# Binder edits against ribonuclease P protein component, round by round

The target is the bacterial ribonuclease P protein component.

Target sequence: MPDALQARLTLGRDKRLLKRGEFARIKTEGRRLVRGCLVVNWMVCPDSAVSRLGAITSKAIGNAIKRSRARRLMREVFRHHQHEFTQPIELVLIARRSINEKDFQQVERTFLKLMSEAGVLAAREE

Starting binder, a 90-residue minibinder: MSEEEFREKVEELRKKSSLLAESLAAGKISEELARTIVAIYLEALKEGKSEEEAMDAMEGEIAWHGAEVRMKKLENGEDEEDEEDLEELQ

Co-folded model of the target and the binder:
């Protein structure tokens, strides 16, 4: 009986999302880079089965529609690349106001450059 | 750095960063945070980073602070304007 599958089906949220208590730990114990429209904080979690994301916005981004869009962009970029890390990571992405002027591909390029600079991307993608 | 030099630097940066200007006007920047962000900016320049990179580092710290404050308010039920944010805080 696939208990792990059943547990996923009974949870109300995606297991690939960080919980709120985990954000503070990552800020305190993790590492940070800032570039363009993104602030990233991360910790390597070698014992985890998957990488996980916390996508966070503040009211400085704008109204609820703009904040929702920013989080959607950050989650989409993470979903596209979540299996490309050298080890599972816990990642916090914080949108900066300039994300309001970026499309998905621009956010994606910034994200990948940041993750490459962080040294956490698996294999040479070039 | 003297108090006078610190205040002059904050005023200079306020003119360059709309995020800092808005955050100060809203009362969201404590003196301790202001000293931290000025130090981050100046240290980046001393390390040879560009003006843009130094501004990014400073504004990144402000953004983290704003996100922390918002998360704490959502946890306490003090800010319920955005239900999507609440769903992420499970």
């Amino acid at each position: 009986m696939p208990d792990a599958l059943q547990a996923r089906l009974t949870l109300g949220r995606d297991k690939r999302l960080l919980k709120r208590g985990e954000f503070a730990r990552i800020k305190t114990e993790g590492r940070r880079l800032v570039r363009g429209c993104l602030v990233v904080n991360w910790m390597v979690c070698p014992d985890s089965a998957v990488s996980r994301l916390g996508a966070i916005t503040s009211k400085a981004i704008g109204n609820a529609i703009k904040r929702s869009r920013a989080r959607r962009l950050m989650r989409e970029v993470f979903r596209h690349h979540q299996h490309e890390f050298t080890q599972p990571i816990e990642l916090v992405l914080i949108a900066r106001r300039s994300i309001n002027e970026k499309d998905f591909q621009q956010v994606e390029r910034t994200f990948l450059k940041l993750m490459s600079e962080a040294g956490v991307l698996a294999a040479r993608e070039e | 750095m003297s108090e006078e030099e610190f205040r002059e630097k904050v005023e200079e940066l306020r003119k360059k960063s709309s995020l800092l200007a808005e955050s100060l006007a809203a009362g969201k920047i404590s003196e301790e945070l202001a000293r931290t962000i000025v130090a981050i900016y100046l240290e980046a320049l001393k390390e040879g980073k560009s003006e843009e990179e130094a501004m990014d580092a400073m504004e990144g710290e402000i953004a983290w602070h704003g996100a922390e404050v918002r998360m704490k308010k959502l946890e306490n039920g003090e800010d319920e304007e955005d239900e999507e944010d609440l769903e992420e805080l499970q």

Every structure described here, and the direction of every binding change, comes from computational prediction; none of it was confirmed by measurement.

## 1. E68M/K72Q/E88D

Glu68, on binder helix 4, packed on target Lys27 and formed a salt bridge with it. Lys72, further along that helix, had no steady target contact. Glu88, in the C-terminal loop, formed salt bridges with target Arg71 and Arg75.

Per the model, binding after E68M/K72Q/E88D moved upward relative to the starting design, so this variant became the current lead. The pose shifted: Met68 packed on target Phe23 and Ile56, Gln72 packed on target Arg20, and Asp88 kept both salt bridges. Binder Trp64 lost its hydrogen bond to target Asn41. A nonpolar side chain beside Phe23 and Ile56 is a plausible gain, but the three replacements were not separated.

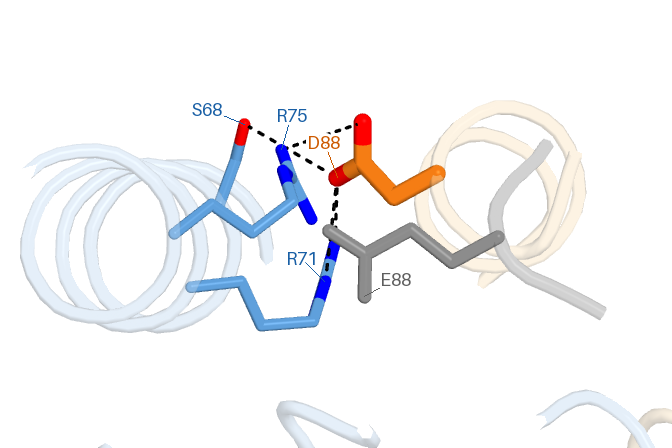
Close-up of E88D, with the old side chain in gray, the new one in orange and target residues Ser68, Arg71 and Arg75 in blue; the old binder is laid onto the new pose. In every panel, a dashed line is a polar contact in that particular model; a bond that most other predictions lack is treated as absent in the text.

## 2. E22L/E59D/A63L/G66A

Glu22, on helix 2, formed a salt bridge with target Arg97, and Glu59, on helix 4, formed one with target Arg96. Ala63 made slight contact with target Val39 and Ile94, and Gly66 with target Ser58.

Under these four replacements, the predicted affinity of the binder moved downward, and the current lead stayed. Leu22 had no steady target contact, Asp59 kept its salt bridge, Leu63 packed on target Arg96, and Ala66 still only grazed Ser58. Leaving Arg97 without its opposite charge may have cost something, though the other changes could have contributed.

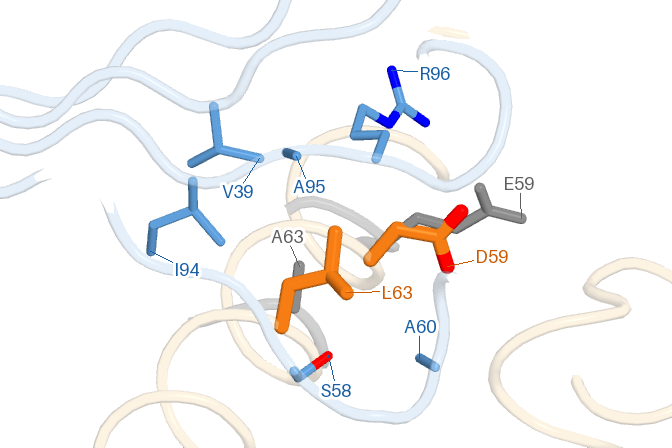
Close-up of A63L and E59D, with target residues including Val39, Ser58, Ile94 and Arg96.

## 3. E43K/A57L/L89F

Glu43, on helix 3, and Ala57, on helix 4, had no steady target contact. Leu89, in the C-terminal loop, lightly touched target Leu18.

The E43K/A57L/L89F variant, modelled in complex with the target, was seemingly a far weaker binder than the current lead, which stayed in place. Lys43 still reached nothing steadily, Leu57 made slight contact with target Arg32 and Val34, and Phe89 again only brushed Leu18. The pose shifted, but these contacts do not explain so large a predicted drop.

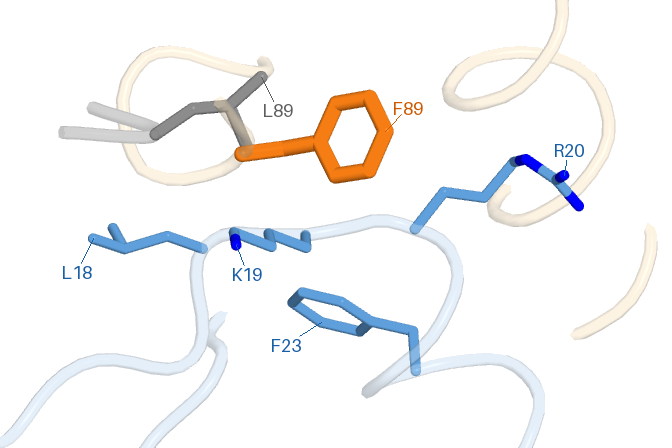
Close-up of L89F, with target residues Leu18, Lys19, Arg20 and Phe23; the old binder is laid onto the new pose.

## 4. E22Y/D56M/D82E

Glu22 formed its salt bridge with target Arg97. Asp56, near the start of helix 4, packed on target Val34 and Arg96 and formed a salt bridge with Arg96. Asp82, in the loop after helix 4, formed salt bridges with target Lys59 and Arg67.

The predicted effect of E22Y/D56M/D82E on binding, judged against the current lead, was a large reduction, and the lead stayed. In a shifted pose, Tyr22 packed on target Lys59 and Ala60, and Met56 packed on Val34, Arg35, Gly36 and Arg96. Glu82 had no steady target contact, so the lost salt bridges to Lys59 and Arg67 are a likely contributor.

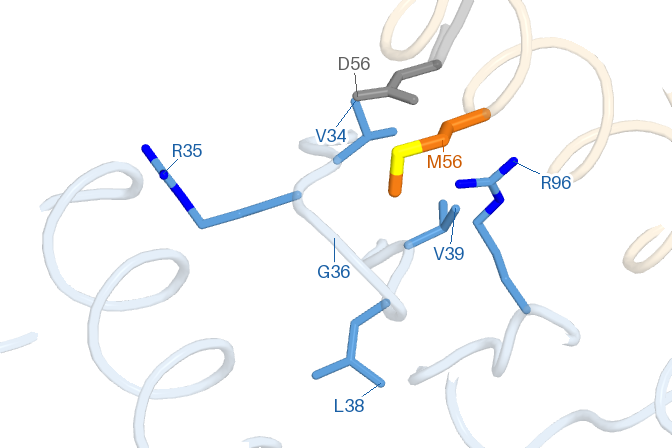
Close-up of D56M, with target residues including Val34, Arg35, Gly36 and Arg96.

## 5. L19I/E59R/E61D/D82G

Leu19, on helix 2, grazed target Ala60. On helix 4, Glu59 formed a salt bridge with target Arg96, and Glu61 formed salt bridges with target Lys27 and Arg32. Asp82 still paired with target Lys59 and Arg67.

L19I/E59R/E61D/D82G: predicted to be a much worse binder, so the current lead was kept. The model gave no reliable pose, so there are no new contacts to describe. E59R would put a positive charge near a positive Arg96, which is one likely problem among four replacements.

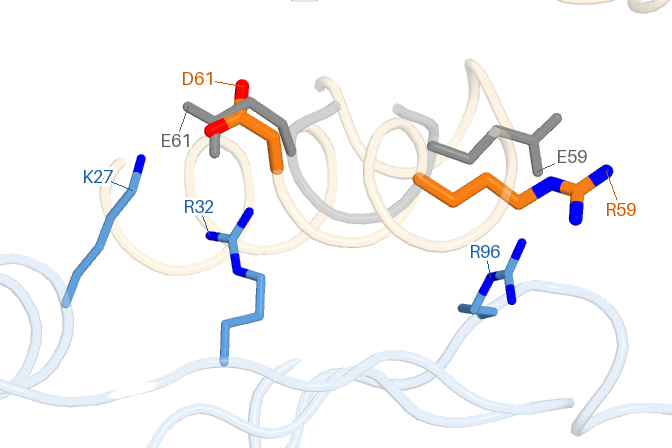
Close-up of E61D and E59R, with target residues Lys27, Arg32 and Arg96; the variant is laid onto the earlier design's pose.

## 6. A57L

This single replacement was on helix 4, where Ala57 had no steady target contact.

A57L was likely, relative to the current lead, strongly detrimental to binding the target, and the lead was unchanged. Here the predicted loss belongs to one replacement. Without a trustworthy pose, however, the contacts offer no explanation.

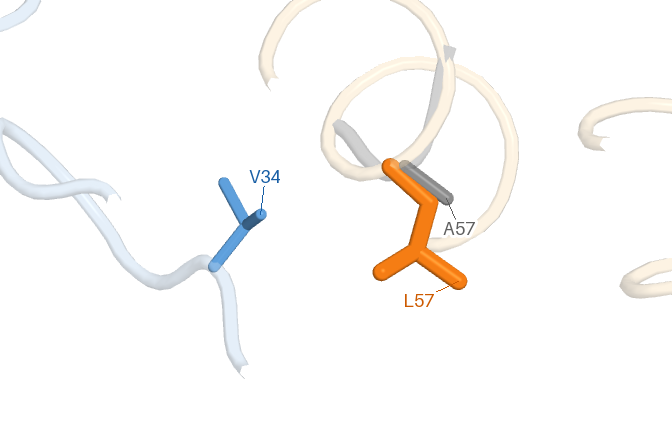
Close-up of A57L, with target residue Val34; the variant is laid onto the earlier design's pose.

## 7. E59L/E75R/D88N/Q90W

Glu59 paired with target Arg96. Glu75, late in helix 4, packed on target Arg20 and formed a salt bridge with it. Asp88 packed on and paired with target Arg71 and Arg75, while Gln90, the last residue, lightly touched target Arg13 and Arg16.

Per the model, binding after E59L/E75R/D88N/Q90W moved far downward relative to the current lead, which remained. The pose could not be trusted. Three of the replacements removed a negative charge facing target arginines, a probable penalty, although their shares cannot be separated.

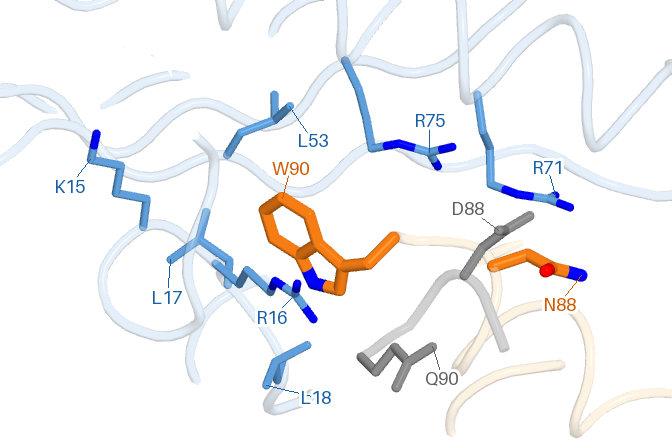
Close-up of D88N and Q90W, with target residues including Arg16, Leu18, Arg71 and Arg75.

## 8. D82E

This round changed only Asp82, the loop residue that formed salt bridges with target Lys59 and Arg67.

Under D82E, the predicted affinity of the binder moved downward, and the current lead stayed. Glu82 packed on target Ser68 and formed a salt bridge with target Arg71, giving up Lys59 and Arg67. The charge is the same, so the longer side chain probably suits this spot less well.

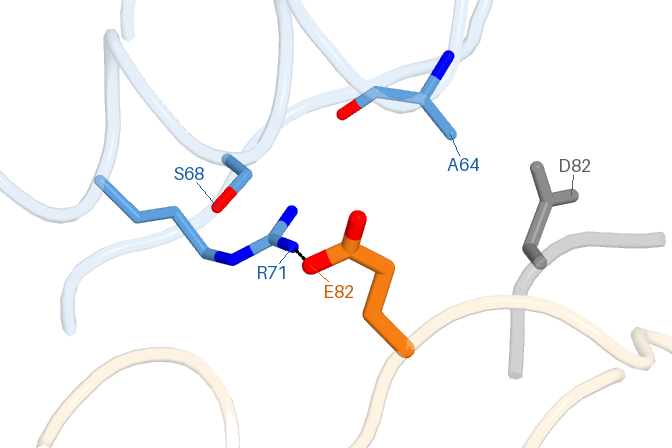
Close-up of D82E, with target residues Ala64, Ser68 and Arg71; the old binder is laid onto the new pose.

## 9. S18P/D56A/M71A/D88E

Ser18, on helix 2, grazed target Arg97. Asp56 packed on target Val34 and Arg96 and paired with Arg96. Met71, on helix 4, packed on target Arg20 and Phe23, and Asp88 packed on and paired with target Arg71 and Arg75.

The S18P/D56A/M71A/D88E variant, modelled in complex with the target, was seemingly a far weaker binder, so the current lead held. The pose shifted. Pro18 and Glu88 had no steady target contact, Ala56 still packed on Val34 and Arg96, and Ala71 kept only Arg20. The smaller Ala71 losing Phe23 is one plausible cost, not separable from the rest.

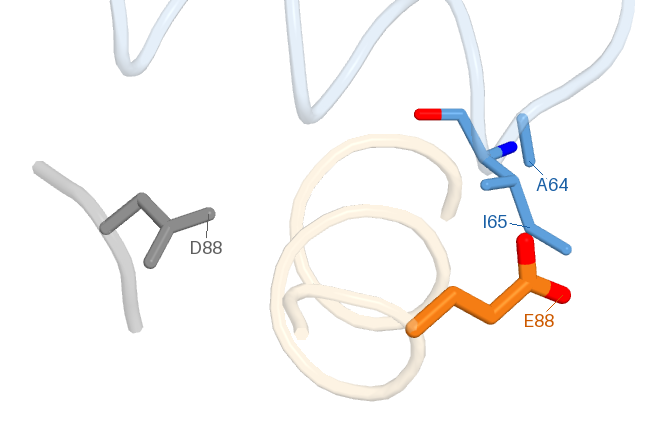
Close-up of D88E, with target residues Ala64 and Ile65; the old binder is laid onto the new pose.

## 10. D56L

Only Asp56 changed, the helix 4 residue that packed on target Val34 and Arg96 and formed a salt bridge with Arg96.

The predicted effect of D56L on binding, judged against the current lead, was a large reduction, and the lead stayed. There was no dependable pose to inspect. Leucine's greater bulk may fit poorly here, but the contacts cannot confirm that.

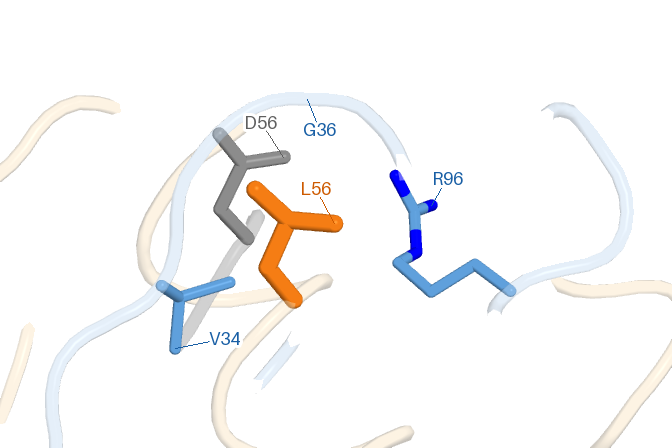
Close-up of D56L, with target residues Val34, Gly36 and Arg96.

## 11. M71E/D79E/D85S

Met71 packed on target Arg20 and Phe23. Asp79, in the loop after helix 4, formed a salt bridge with target Lys59. Asp85, on helix 5, packed on target Arg71 and formed salt bridges with target Arg67 and Arg71.

M71E/D79E/D85S: predicted to be a much worse binder, leaving the current lead in place. Again the pose was unreliable. D85S removed a negative charge facing two arginines, a likely contributor, but the three replacements came together.

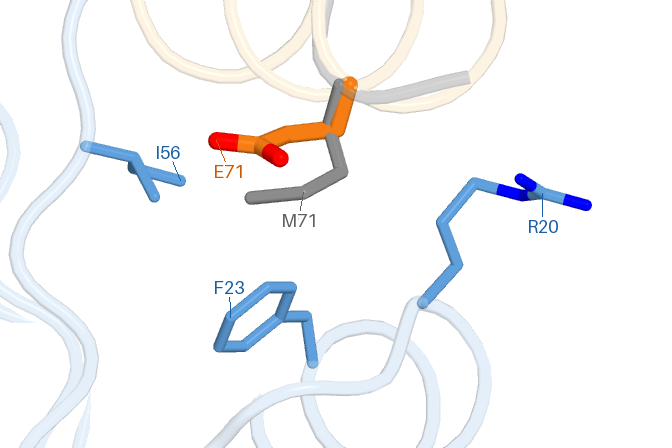
Close-up of M71E, with target residues Arg20, Phe23 and Ile56; the variant is laid onto the earlier design's pose.

## 12. K16Q/S18P/D56A/A57L

Lys16, on helix 1, and Ala57 had no steady target contact. Ser18 grazed target Arg97, and Asp56 packed on target Val34 and Arg96 while pairing with Arg96.

K16Q/S18P/D56A/A57L was likely, relative to the current lead, beneficial for binding the target, and it became the new lead. In a shifted pose, Pro18 packed on Arg97, Ala56 on Val34 and Arg96, and Leu57 on target Arg32 and Val34; Gln16 touched nothing steadily. Binder Glu52 gained a salt bridge with Arg96, which may offset the one lost with Asp56. A57L alone had been predicted far worse, so its value appears to depend on its companions.

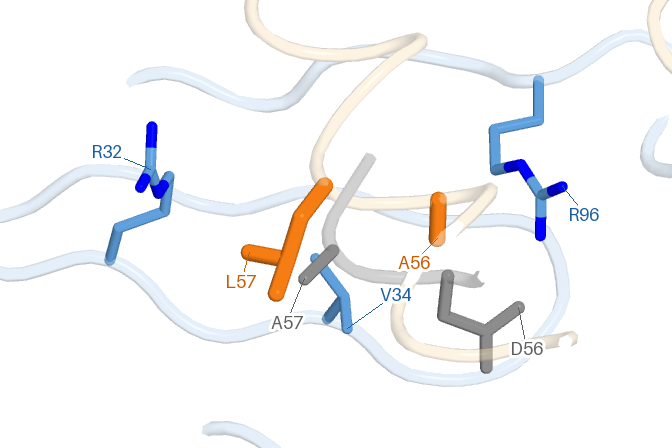
Close-up of D56A and A57L, with target residues Arg32, Val34 and Arg96.

## 13. L89F

This single replacement was in the C-terminal loop, where Leu89 now packed on target Leu18.

Per the model, binding after L89F moved upward relative to the current lead, and the variant was carried forward. Phe89 packed on target Phe23, and the backbone of binder Glu87 gained a hydrogen bond to target Arg75. Salt bridges from binder Glu75 to target Arg20 and from Asp85 to target Arg71 were lost. Aromatic contact with Phe23 probably helped outweigh them.

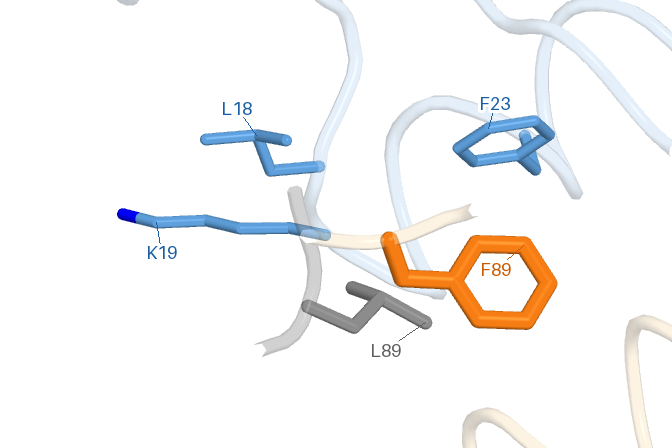
Close-up of L89F, with target residues Leu18, Lys19 and Phe23.

## 14. L19N/A63L/M68F/F89Y

Leu19 packed on target Ala60, Ala63 grazed target Ile56 and Ile94, Met68 packed on target Arg20 and Ala24, and Phe89 packed on target Phe23.

Under L19N/A63L/M68F/F89Y, the predicted affinity of the binder moved downward, and the current lead stayed. Asn19 kept Ala60 and hydrogen-bonded to target Ser58, Leu63 packed on Ser58 and Ile94, and Phe68 packed on Arg20, Phe23, Ala24 and Lys27. Tyr89, however, had no steady target contact, so losing the Phe23 contact is a plausible cost despite the gains.

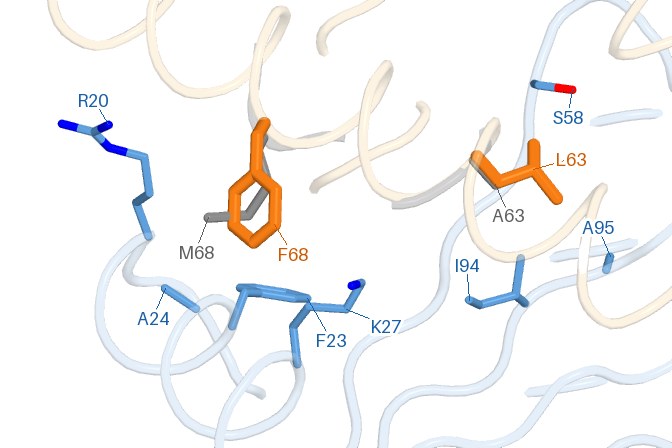
Close-up of M68F and A63L, with target residues including Arg20, Phe23, Ser58 and Ile94.

## 15. E22Q/E61N/D88S

Glu22 now packed on target Lys59, and Glu61 formed salt bridges with target Lys27 and Arg32. Asp88 packed on target Ala55, Ile56 and Thr57, hydrogen-bonded to Thr57, including its backbone, and formed a salt bridge with target Arg71.

The E22Q/E61N/D88S variant, modelled in complex with the target, was seemingly a far weaker binder, and the current lead remained. The pose shifted: Gln22 had no steady target contact, Asn61 grazed Lys27, and Ser88 grazed target Phe23 and Gly54. Removing three negative charges beside a basic surface is the likely theme.

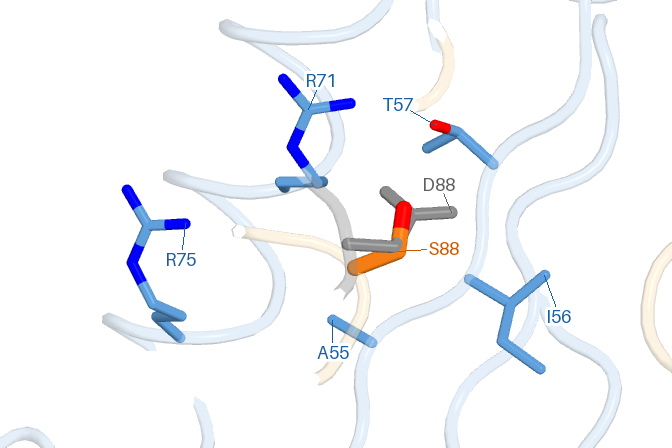
Close-up of D88S, with target residues including Ala55, Ile56, Thr57 and Arg71.

## 16. E53W/A56F/E84W/D88Y

Glu53 packed on target Val34, and Ala56 on target Val34 and Arg96. Glu84, on helix 5, packed on target Ala64 and Arg67 and formed a salt bridge with Arg67. Asp88 held the same contacts as in the previous round.

The predicted effect of E53W/A56F/E84W/D88Y on binding, judged against the current lead, was a large reduction, and the lead was kept. In a shifted pose, Trp53, Trp84 and Tyr88 had no steady target contact, while Phe56 packed on Val34, Val39 and Arg96. Swapping Glu84 and Asp88 for neutral aromatics gave up their salt bridges, a probable cost.

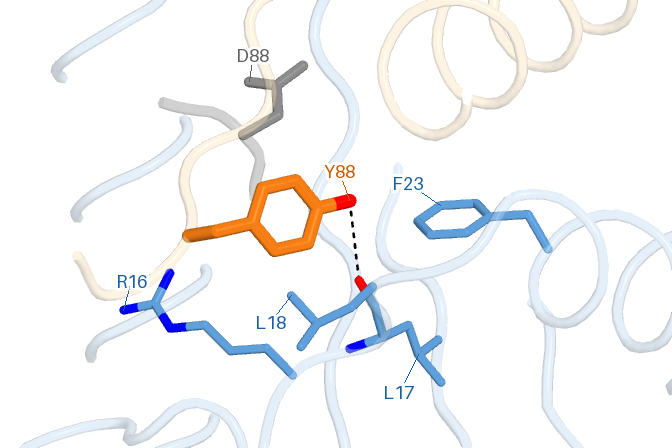
Close-up of D88Y, with target residues Arg16, Leu17, Leu18 and Phe23; the old binder is laid onto the new pose.

## The best design

The best design overall was the L89F variant from round 13, predicted to bind far more strongly than the starting binder.

Final binder: MSEEEFREKVEELRKQSPLLAESLAAGKISEELARTIVAIYLEALKEGKSEEEAMALMEGEIAWHGAMVRMQKLENGEDEEDEEDLEDFQ

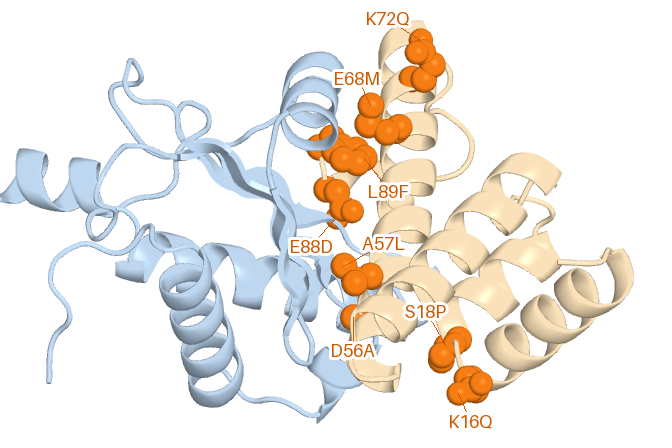
The whole final complex, with the target in pale blue, the binder in pale orange and the side chains that differ from the start shown as orange spheres.

## What this target wants from a binder

The predictions favor an acidic binder edge against the target's many arginines and lysines. In the final model, Glu52 and Glu59 pair with target Arg96, Glu61 with Lys27 and Arg32, Asp82 with Lys59, Glu84 with Arg67, and Asp88 with Arg71. Asp82 has the clearest evidence, since even D82E alone was predicted worse. At position 88, Asn, Glu, Ser and Tyr all appeared in far weaker variants, but always with other replacements, so keeping Asp is a sensible default rather than a proven need. The same caution applies to keeping Glu at 59 and 61.

Between those charges, the predictions favor nonpolar side chains. Trp64, unchanged throughout, packs on target Phe23, Ile56, Val92 and Ile94, among others. Met68 and Met71 work beside Arg20, with Met71 also reaching Phe23. Phe89 is supported by a single replacement, while Tyr89 appeared only in a weaker combination.

Position 56 seems to want a small side chain: Leu alone was predicted far worse, Met and Phe fell in far weaker combinations, and Ala gave mixed results depending on its companions. Leu57 deserves similar care, since it failed alone in the earlier lead yet belongs to the best design. What to avoid, then, is neutralizing or reversing the acidic contacts, adding bulk at 56, and assuming that a replacement will behave the same in a different background.